# Mutating an antibody Fv against ribosome-binding factor A

The target is ribosome-binding factor A from the FCB group.

Target sequence: MTEHDLPKVKDVIEQTLRERCGDVFELIAVRPDFDQYGDEILVIKAIFNEDRLGAQRTSGLIRHLRPKLAEVGTEAFPIISFIAKSELRDRDLEAFRSY

Starting Fv, numbered sequentially along each chain: VH: EVQLVQSGPELKKPGASVKVSCKASGYTFTSYSINWVRQAPGQGLEWMGWINTITGKPTYADDFKGRFVFSLDTSVSTAYLQISSLKAEDTAVYYCERGTQGENWGQGTLVTVSS VL: DIQVTQSPSSLSASVGDRVTITCITSTDIDSDLNWYQQKPGKVPKLLISGGSDLQPGVPSRFSGSGSGTDFTLTISSLQPEDVATYYCLQNYEPPYTFGQGTKVEIK

Folding the sequences together gives this model.
Amino acid sequence: MTEHDLPKVKDVIEQTLRERCGDVFELIAVRPDFDQYGDEILVIKAIFNEDRLGAQRTSGLIRHLRPKLAEVGTEAFPIISFIAKSELRDRDLEAFRSY
Amino acid sequence: EVQLVQSGPELKKPGASVKVSCKASGYTFTSYSINWVRQAPGQGLEWMGWINTITGKPTYADDFKGRFVFSLDTSVSTAYLQISSLKAEDTAVYYCERGTQGENWGQGTLVTVSS
Amino acid sequence: DIQVTQSPSSLSASVGDRVTITCITSTDIDSDLNWYQQKPGKVPKLLISGGSDLQPGVPSRFSGSGSGTDFTLTISSLQPEDVATYYCLQNYEPPYTFGQGTKVEIK
């Protein structure tokens, strides 16, 4: 994945998360990586402002996201962690901003 | 303050073309897709498809592959629906809708096709 | 494509009655079903997303239940302002599919 591709990949991830979960995210951090088998992945930390996101609100995100990622040129598998802002200290949040 | 404002009603003859606009405001246009929904008089809602506002790629439901074209002008935060070779059965209200949850709808555009 | 069968097509009930509307899908859609209210001459309004998540500002007499293939919208005590047509929508996968609608009237 090239430097030129990452901004568009991040835009697609953010669009999908907002569309399916609502406008509840303070930060969506995206980092390309490789799994233990050398396959490309996208590490995604989605920091949300509410106390909980229910399983219903996050159901099927990968199913909707993967076609959109393919449209912008990546087959990397997205790994999404949902983290409530209230469970983070300010320094933890800043570490995610530098992804 | 999210608003989707659609163009006014259209009266057309069979065989003509029409282009409906949907101007978005109150949010970043590329943060959400735009869906198009049809409602014929006295009938139910029909999902026509959507357009990805980042890539401009449309997706159409099967019944809307052909004479129906979705497009964008991101410089003015506007989505378009164009219908060519209009038929009487195209008479309907056409709605634009932001995203996949249906929280924000345009006011609808009545297109009437009559000989 | 996923088919959505909504029933009944219409109903008439008294103020205060419990009203139920059903949508059945041709395949398992997890909980990716929304409910909309459309009053005469108005645009549709989202009531419930994700099968059961009540939208802000929607009265608590509205509730949604179900998952998989069988979904229900319930109005616990019908009010005069609830006269409308109700639609479900599956947004599990494109093409998205509306139910046929249920027209609710007051006796």

All structures and effects on binding here are computed estimates, and none has been tested by experiment.

## VH Ser31Lys

VH Ser31, in CDR-H1, only grazes the target's Gln15 and Arg18. Swapping it for lysine leaves predicted affinity about level with the starting design, which remains the current lead.

The lysine lies against Arg18, while VH Ile54 loses touch with target Lys8. Any benefit from the new packing may be offset by bringing positive charges together.

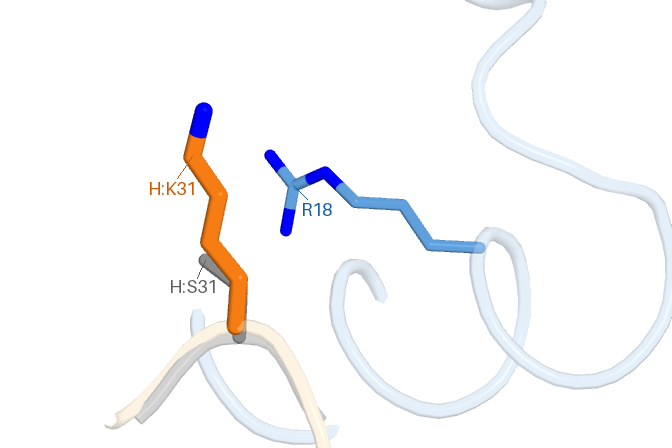
VH Ser31Lys beside target Arg18, with the old side chain gray, the new one orange and target residues blue, as in all the close-ups. Only one of the repeated predictions is pictured each time, with dashes for its possible hydrogen bonds; the text follows the consensus of the predictions, so the two can differ.

## VH Ile54Arg and VL Asp32Thr/Asp53Ile/Tyr92Arg

VH Ile54 rests on the target's Lys8, Asp11, Val12 and Gln15. VL Asp32 forms salt bridges with target Arg20 and Arg63, VL Asp53 skims Gln56 and Arg57, and VL Tyr92 leans on Arg63 while its backbone hydrogen-bonds to Arg63 and His64. With all four replaced, predicted affinity decreases.

The Fv docks differently, with VH Arg54 on target Phe34 and VL Ile53 on Arg63. VL Thr32 and Arg92 find no steady partner. Trading acids for added positive charge probably suits this arginine-rich site poorly, though no single mutation can be blamed.

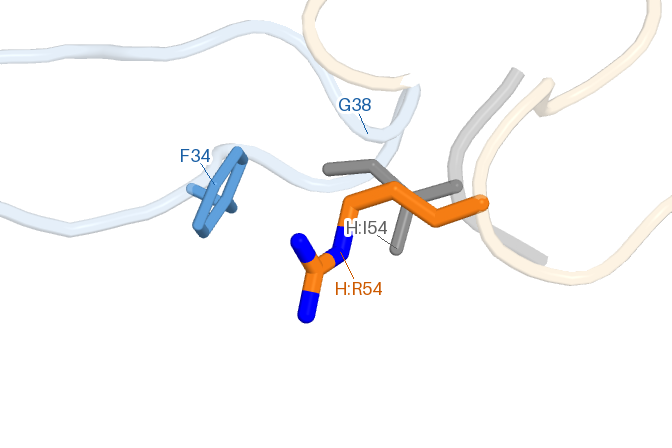
VH Ile54Arg near target Phe34 and Gly38, with the old binder laid onto the new pose.

## VL Asp32Tyr

Here CDR-L1's VL Asp32, the partner of target Arg20 and Arg63, changes alone to tyrosine. Predicted binding trails that of the current lead.

The ring lies against Arg20, but the salt bridges disappear, as does the backbone hydrogen bond from VL Tyr92 to Arg63. New contact between VH Gln101 and target Glu19 apparently cannot make up for the missing charge pairing.

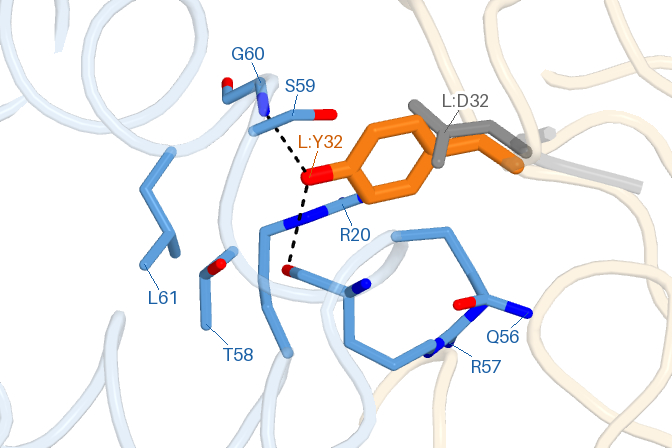
VL Asp32Tyr with target Arg20 and the stretch from Gln56 to Leu61.

## VH Ile54Phe/Gly99Ala and VL Asp30Ser/Ser52Ile

VH Ile54 sits on the target helix carrying Val12, and VL Asp30 hydrogen-bonds to target Ser59. VH Gly99 and VL Ser52 just brush Glu19 and Gln56, respectively. Were the binder to take on these four mutations, the predicted result would be a large loss of binding.

VH Phe54 contacts target Pro7, Lys8 and Asp11, leaving Val12 and Gln15, and VL Ser30 holds nothing steadily. VH Ala99 and VL Ile52 settle against Glu19 and Gln56, while VH Tyr32 gives up Glu19 for a hydrogen bond to target Asp23. The bulky ring may fit the helix poorly, but it is only one suspect.

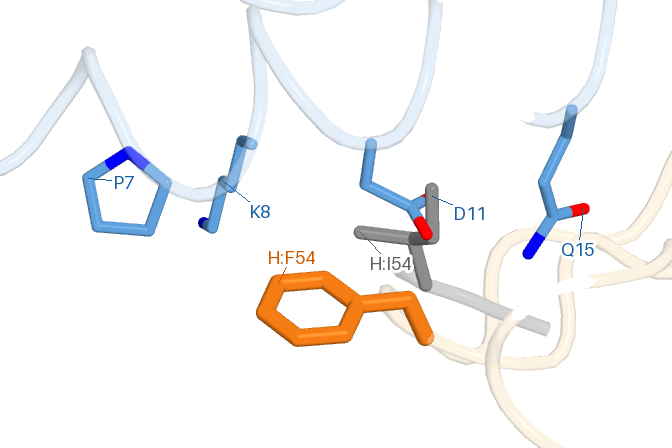
VH Ile54Phe with target Pro7, Lys8, Asp11 and Gln15, with the old binder laid onto the new pose.

## VH Tyr32Arg/Trp50Asp/Ile54His and VL Asp30Thr

VH Tyr32 lies across target Arg18 and Glu19, and VH Trp50 just reaches Lys68. VH Ile54 covers the patch around Val12, and VL Asp30 bonds to Ser59. If the binder takes on this set, its engagement with the target is expected to be severely impaired.

No reliable pose emerges, so there are no new contacts to read. Making several large hydrophobic side chains polar or charged could disturb both the interface and the shape of the loops.

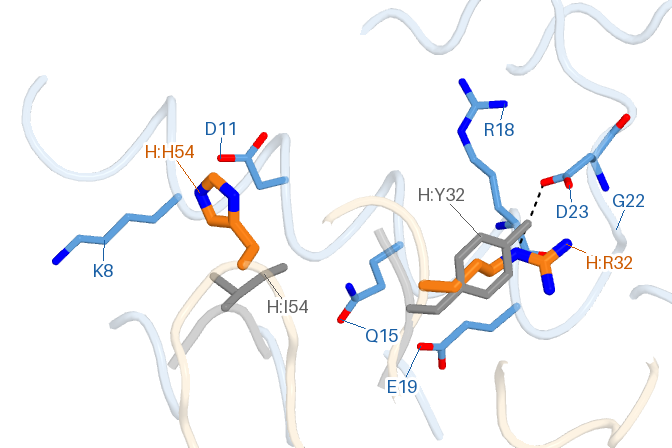
VH Tyr32Arg/Ile54His with target residues including Asp11, Gln15, Arg18 and Glu19.

## VL Asp53Trp

VL Asp53, in CDR-L2, makes only glancing contact with target Gln56 and Arg57. Tryptophan here gives roughly the same predicted affinity, and the current lead is unchanged.

The ring rests on target Cys21 and Arg57. New hydrogen bonds also join VL Asp32 to Ser59 and the VL Asn91 backbone to His64. The position seems to have room for bulk, but the contacts do not explain why these additions bring no gain.

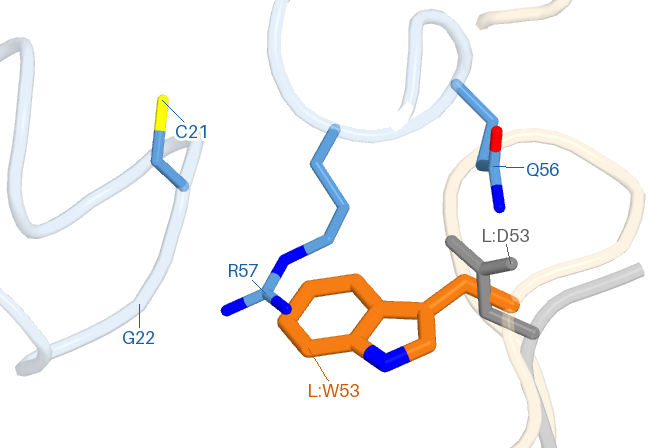
VL Asp53Trp with target Cys21, Gly22, Gln56 and Arg57.

## VH Thr100Leu

In CDR-H3, VH Thr100 hydrogen-bonds to the backbone of target Glu19. After the change to leucine, predicted affinity is about maintained, and the mutation is not carried forward.

Leucine cannot make that bond and instead nestles against target Arg20, while VL Ser52 gains a hydrogen bond to Gln56. This looks like an even trade.

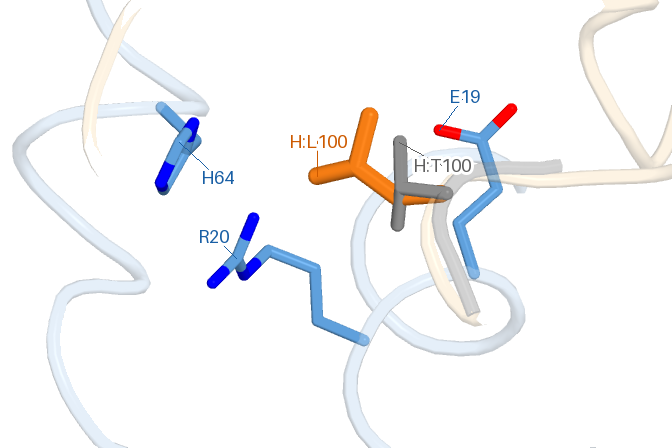
VH Thr100Leu with target Glu19, Arg20 and His64.

## VL Asp32Glu

This mutant lengthens VL Asp32, which bridges target Arg20 and Arg63, by one methylene group. Its predicted binding surpasses that of the starting design, making it the current lead.

Glutamate keeps the salt bridges and also reaches target His64, both touching it and hydrogen-bonding to it. The extra length probably lets the same charge engage more of this basic cluster.

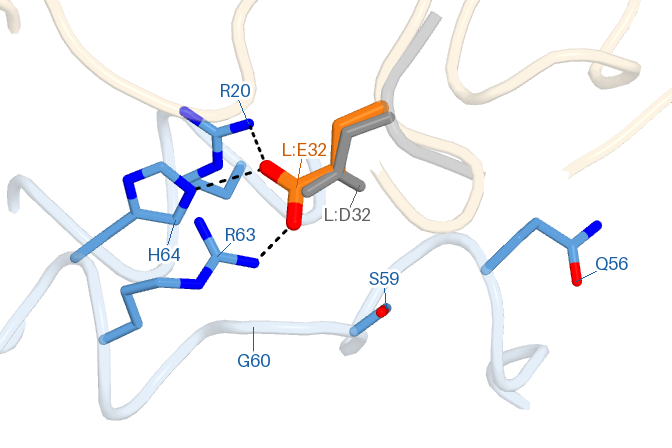
VL Asp32Glu with target residues including Arg20, Ser59, Arg63 and His64.

## VL Glu32Phe

VL Glu32 now ties together target Arg20, Arg63 and His64. Putting phenylalanine in its place would bring a large predicted loss of binding.

The ring only skirts Arg20, Gln56, Arg57 and Ser59, and VL Asp53 slips off Gln56. Hydrogen bonds appear from VH Gln101 to the target's Glu19 backbone and from VL Asp30 to Ser59, but do not compensate. As with tyrosine, the likely problem is the missing negative charge.

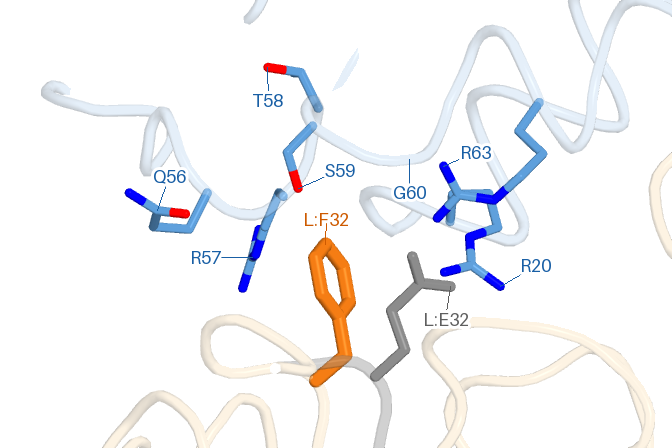
VL Glu32Phe with target Arg20, Arg63 and the stretch from Gln56 to Gly60.

## VH Lys57Ile

VH Lys57, in CDR-H2, lies against target Glu71 and forms a salt bridge with it. With isoleucine there, engagement is predicted to be enhanced, and this mutant becomes the current lead.

Isoleucine keeps the packing on Glu71 without the charge pair. Elsewhere, VL Tyr96 gains a hydrogen bond to target Arg20 and VL Asp53 loses contact with Gln56. Exposed salt bridges often contribute little, so a less flexible side chain may serve better, though the contacts alone do not settle the reason.

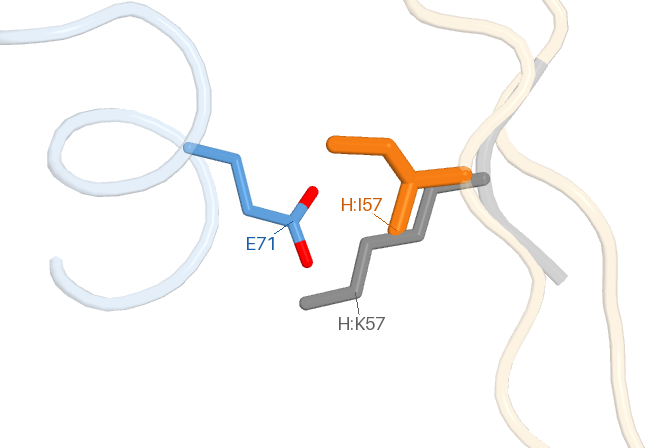
VH Lys57Ile beside target Glu71.

## VH Ser31His/Ile54Ser/Thr100Leu and VL Tyr96Leu

In the current lead, VH Ser31 grazes target Gln15 and Arg18, and VH Thr100 grazes Glu19 and Arg20. VH Ile54 covers Asp11, Val12 and Gln15, while VL Tyr96 bonds to Arg20. Replacing all four gives a steep drop in predicted affinity.

VH His31 meets Arg18 and VH Leu100 remains marginal. VH Ser54 hydrogen-bonds to Asp11 but leaves Val12 and Gln15. VL Leu96 has no steady contact, and the VL Asn91 backbone lets go of Arg20, although it and the VL Tyr92 backbone gain bonds to target His64. Less hydrophobic cover and a looser hold on Arg20 are both plausible causes.

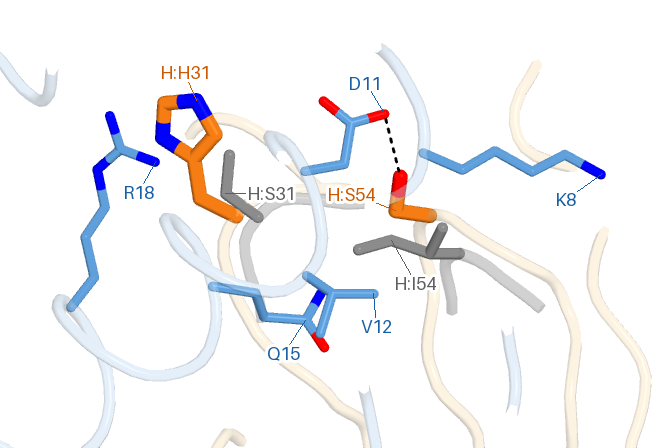
VH Ser31His/Ile54Ser with target Lys8, Asp11, Val12, Gln15 and Arg18.

## VH Ser33Tyr/Thr53Ser/Thr55Lys and VL Asp30Glu

VH Ser33 hydrogen-bonds to target Glu19 through side chain and backbone, and VH Thr53 bonds to Gln15. VH Thr55 sits lightly by Glu71 and Val72, as VL Asp30 does by Arg63. Following these mutations, predicted affinity falls far below that of the current lead.

The complex has no dependable pose. Tyrosine might crowd the space beside Glu19, but its effect cannot be separated from the others.

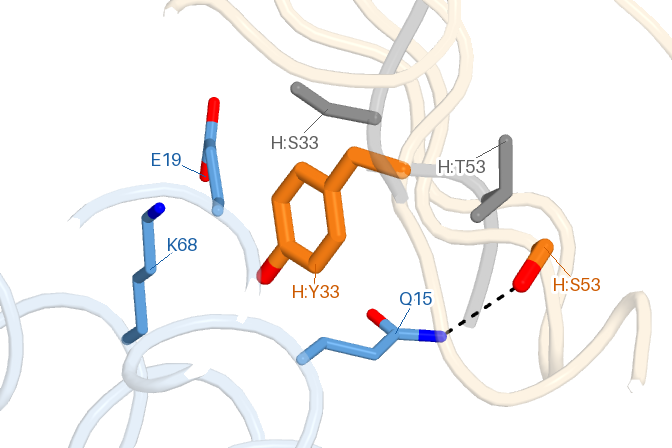
VH Ser33Tyr/Thr53Ser with target Gln15, Glu19 and Lys68.

## VH Ser31Arg

VH Ser31, still at the fringe of target Gln15 and Arg18, now becomes arginine. Predicted binding resembles that of the current lead, which stays in place.

Like lysine earlier, arginine lies along Arg18 and puts like charges close together. Packing and repulsion may again roughly cancel.

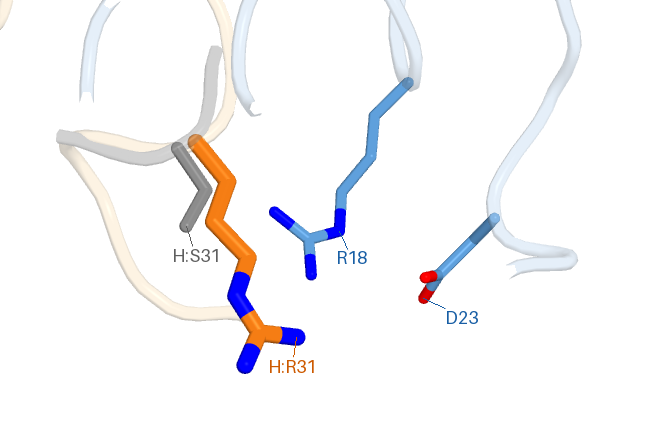
VH Ser31Arg with target Arg18 and Asp23.

## VH Thr30Ser/Tyr32Leu and VL Asn91Asp/Tyr92Ile

The backbones of VH Thr30, VL Asn91 and VL Tyr92 hydrogen-bond to target Gln15, Arg20 and Arg63, respectively. VL Tyr92 also leans on Arg63, and VH Tyr32 on Arg18 and Glu19. Adopting all four mutations would mean a loss of predicted binding.

Much survives, and VL Asp91 even adds salt bridges to target Arg20 and Arg57, while VL Asp30 bonds to Ser59. However, VL Ile92 lacks the backbone bond to Arg63, and VL Glu32 no longer presses on His64. The smaller replacements for the tyrosines may fit less well, outweighing the new charge pairs.

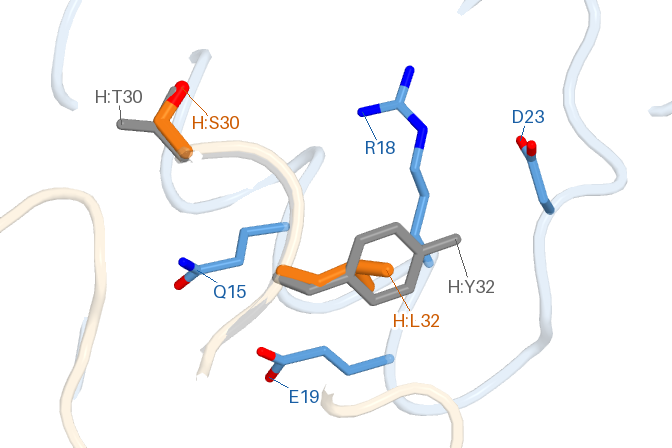
VH Thr30Ser/Tyr32Leu with target Gln15, Arg18, Glu19 and Asp23.

## VH Ser31Lys/Ser33Leu/Thr100Asp and VL Ser31Ile

VH Ser33 hydrogen-bonds to target Glu19. VH Ser31 is in light contact with Gln15 and Arg18, VH Thr100 is similarly close to Glu19 and Arg20, and VL Ser31 has no steady partner. With these mutations, engagement is expected to be enhanced, and all four pass into the current lead.

VL Ile31 makes new contact with target Gln56 and Ser59, and VL Asp30 and Glu32 also engage Ser59. VH Lys31 lies against Arg18 and bonds to it through its backbone, despite their like charges. VH Leu33 and Asp100 touch the target only lightly, while VH Gln101 gains a bond to the Glu19 backbone.

The costs are the VH Ser33 bonds, the VL Tyr96 bond to Arg20, and some packing by VH Tyr32 on Glu19 and VL Glu32 on His64. Broader contact around Ser59 could explain the gain, but the credit belongs to the set. VH Ser31Lys alone was neutral in the starting design.

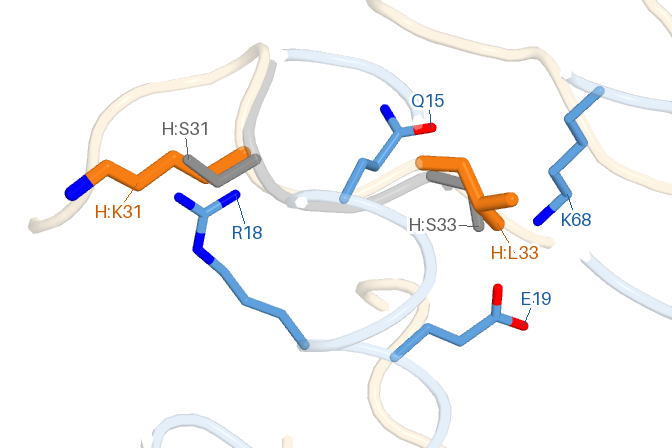
VH Ser31Lys/Ser33Leu with target Gln15, Arg18, Glu19 and Lys68.

## VH Leu33Glu

VH Leu33 sits loosely among target Gln15, Glu19 and Lys68. Changing it to glutamate produces a large loss in predicted affinity.

No convincing pose is found. Serine and leucine, both uncharged, are accommodated here, so repulsion from Glu19 is a reasonable guess.

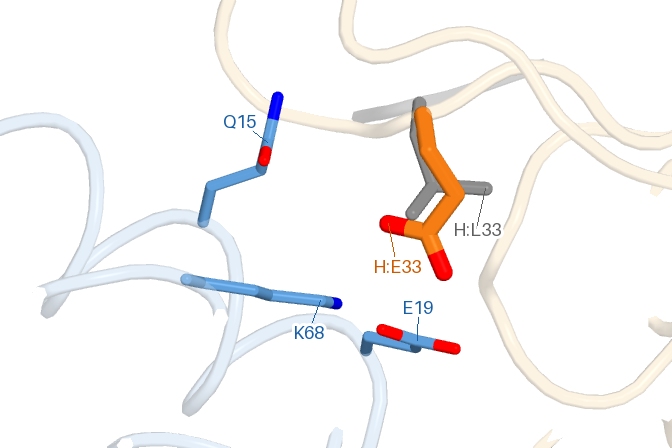
VH Leu33Glu with target Gln15, Glu19 and Lys68, with the mutant laid onto the earlier design's pose.

## VH Asn52Leu

VH Asn52, in CDR-H2, hydrogen-bonds to target Gln15. With leucine in its place, predicted affinity decreases sharply.

The leucine contacts target Lys68 instead, and VH Leu33 settles against Glu19, but VH Ile54 comes away from Lys8 and Val12. The asparagine's bond probably helps seat the whole loop on the helix, a job that a nonpolar side chain of similar size cannot do.

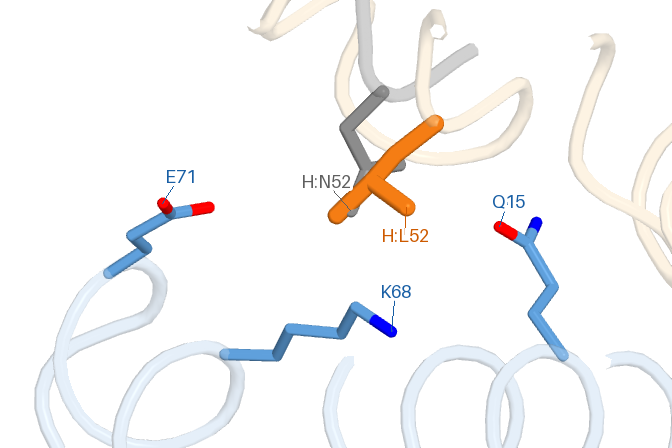
VH Asn52Leu with target Gln15, Lys68 and Glu71.

## VH Tyr32Gln

The ring of VH Tyr32 rests against target Arg18. Predicted binding by the glutamine mutant falls far short of the current lead's.

Glutamine only brushes Gln15, Arg18 and Glu19, and neighboring VH Lys31 loses its backbone bond to Arg18. The ring likely offers a broad surface for the arginine and steadies CDR-H1. Arginine and leucine here also appeared in poorer designs, though alongside other mutations.

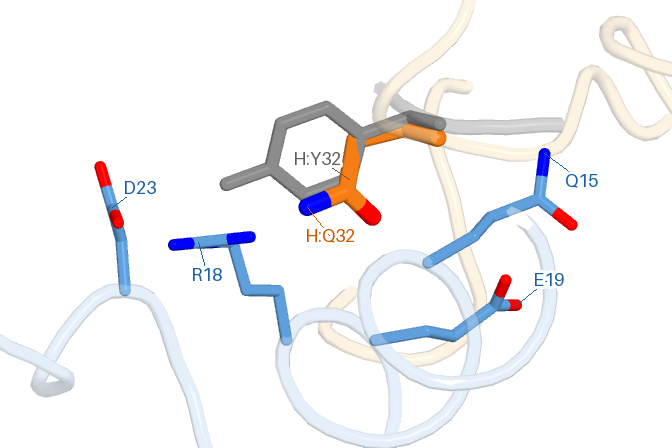
VH Tyr32Gln with target Gln15, Arg18, Glu19 and Asp23.

## What this target wants from a binder

The best design carries VH Ser31Lys/Ser33Leu/Lys57Ile/Thr100Asp and VL Ser31Ile/Asp32Glu. It is predicted to bind far better than the starting Fv, with a confidently modeled interface.

Final design: VH: EVQLVQSGPELKKPGASVKVSCKASGYTFTKYLINWVRQAPGQGLEWMGWINTITGIPTYADDFKGRFVFSLDTSVSTAYLQISSLKAEDTAVYYCERGDQGENWGQGTLVTVSS VL: DIQVTQSPSSLSASVGDRVTITCITSTDIDIELNWYQQKPGKVPKLLISGGSDLQPGVPSRFSGSGSGTDFTLTISSLQPEDVATYYCLQNYEPPYTFGQGTKVEIK

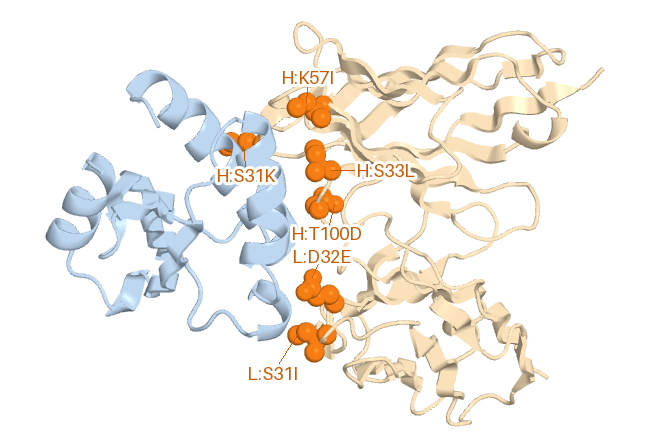
The whole final complex, with the target pale blue, the binder pale orange and side chains that differ from the start as orange spheres.

At the target's Arg20, Arg63 and His64, the predictions favor an acid at VL 32, with glutamate ahead of aspartate. Backbone hydrogen bonds from VL Asn91 and Tyr92 support it, and VH Gln101 bonds to the target backbone at Glu19 and Arg20.

Along the target helix from Lys8 to Glu19, they favor keeping VH Asn52 for its hydrogen bond to Gln15, joined by VH Thr53 and the VH Thr30 backbone, and the aromatic VH Tyr32 against Arg18. The hydrophobic VH Ile54 also looks worth keeping: every mutant replacing it fared worse, although each carried other changes.

Isoleucine is favored over lysine at VH 57, facing target Glu71. VL Ile31 adds packing on Gln56 and Ser59, though its support comes only from a combined mutant. VH 31, VH 100 and VL 53 tolerate larger side chains, with no clear predicted gain from those changes alone.

The predictions argue against aromatic rings at VL 32, glutamate at VH 33 beside target Glu19, and giving up either the polar amide of VH Asn52 or the ring of VH Tyr32.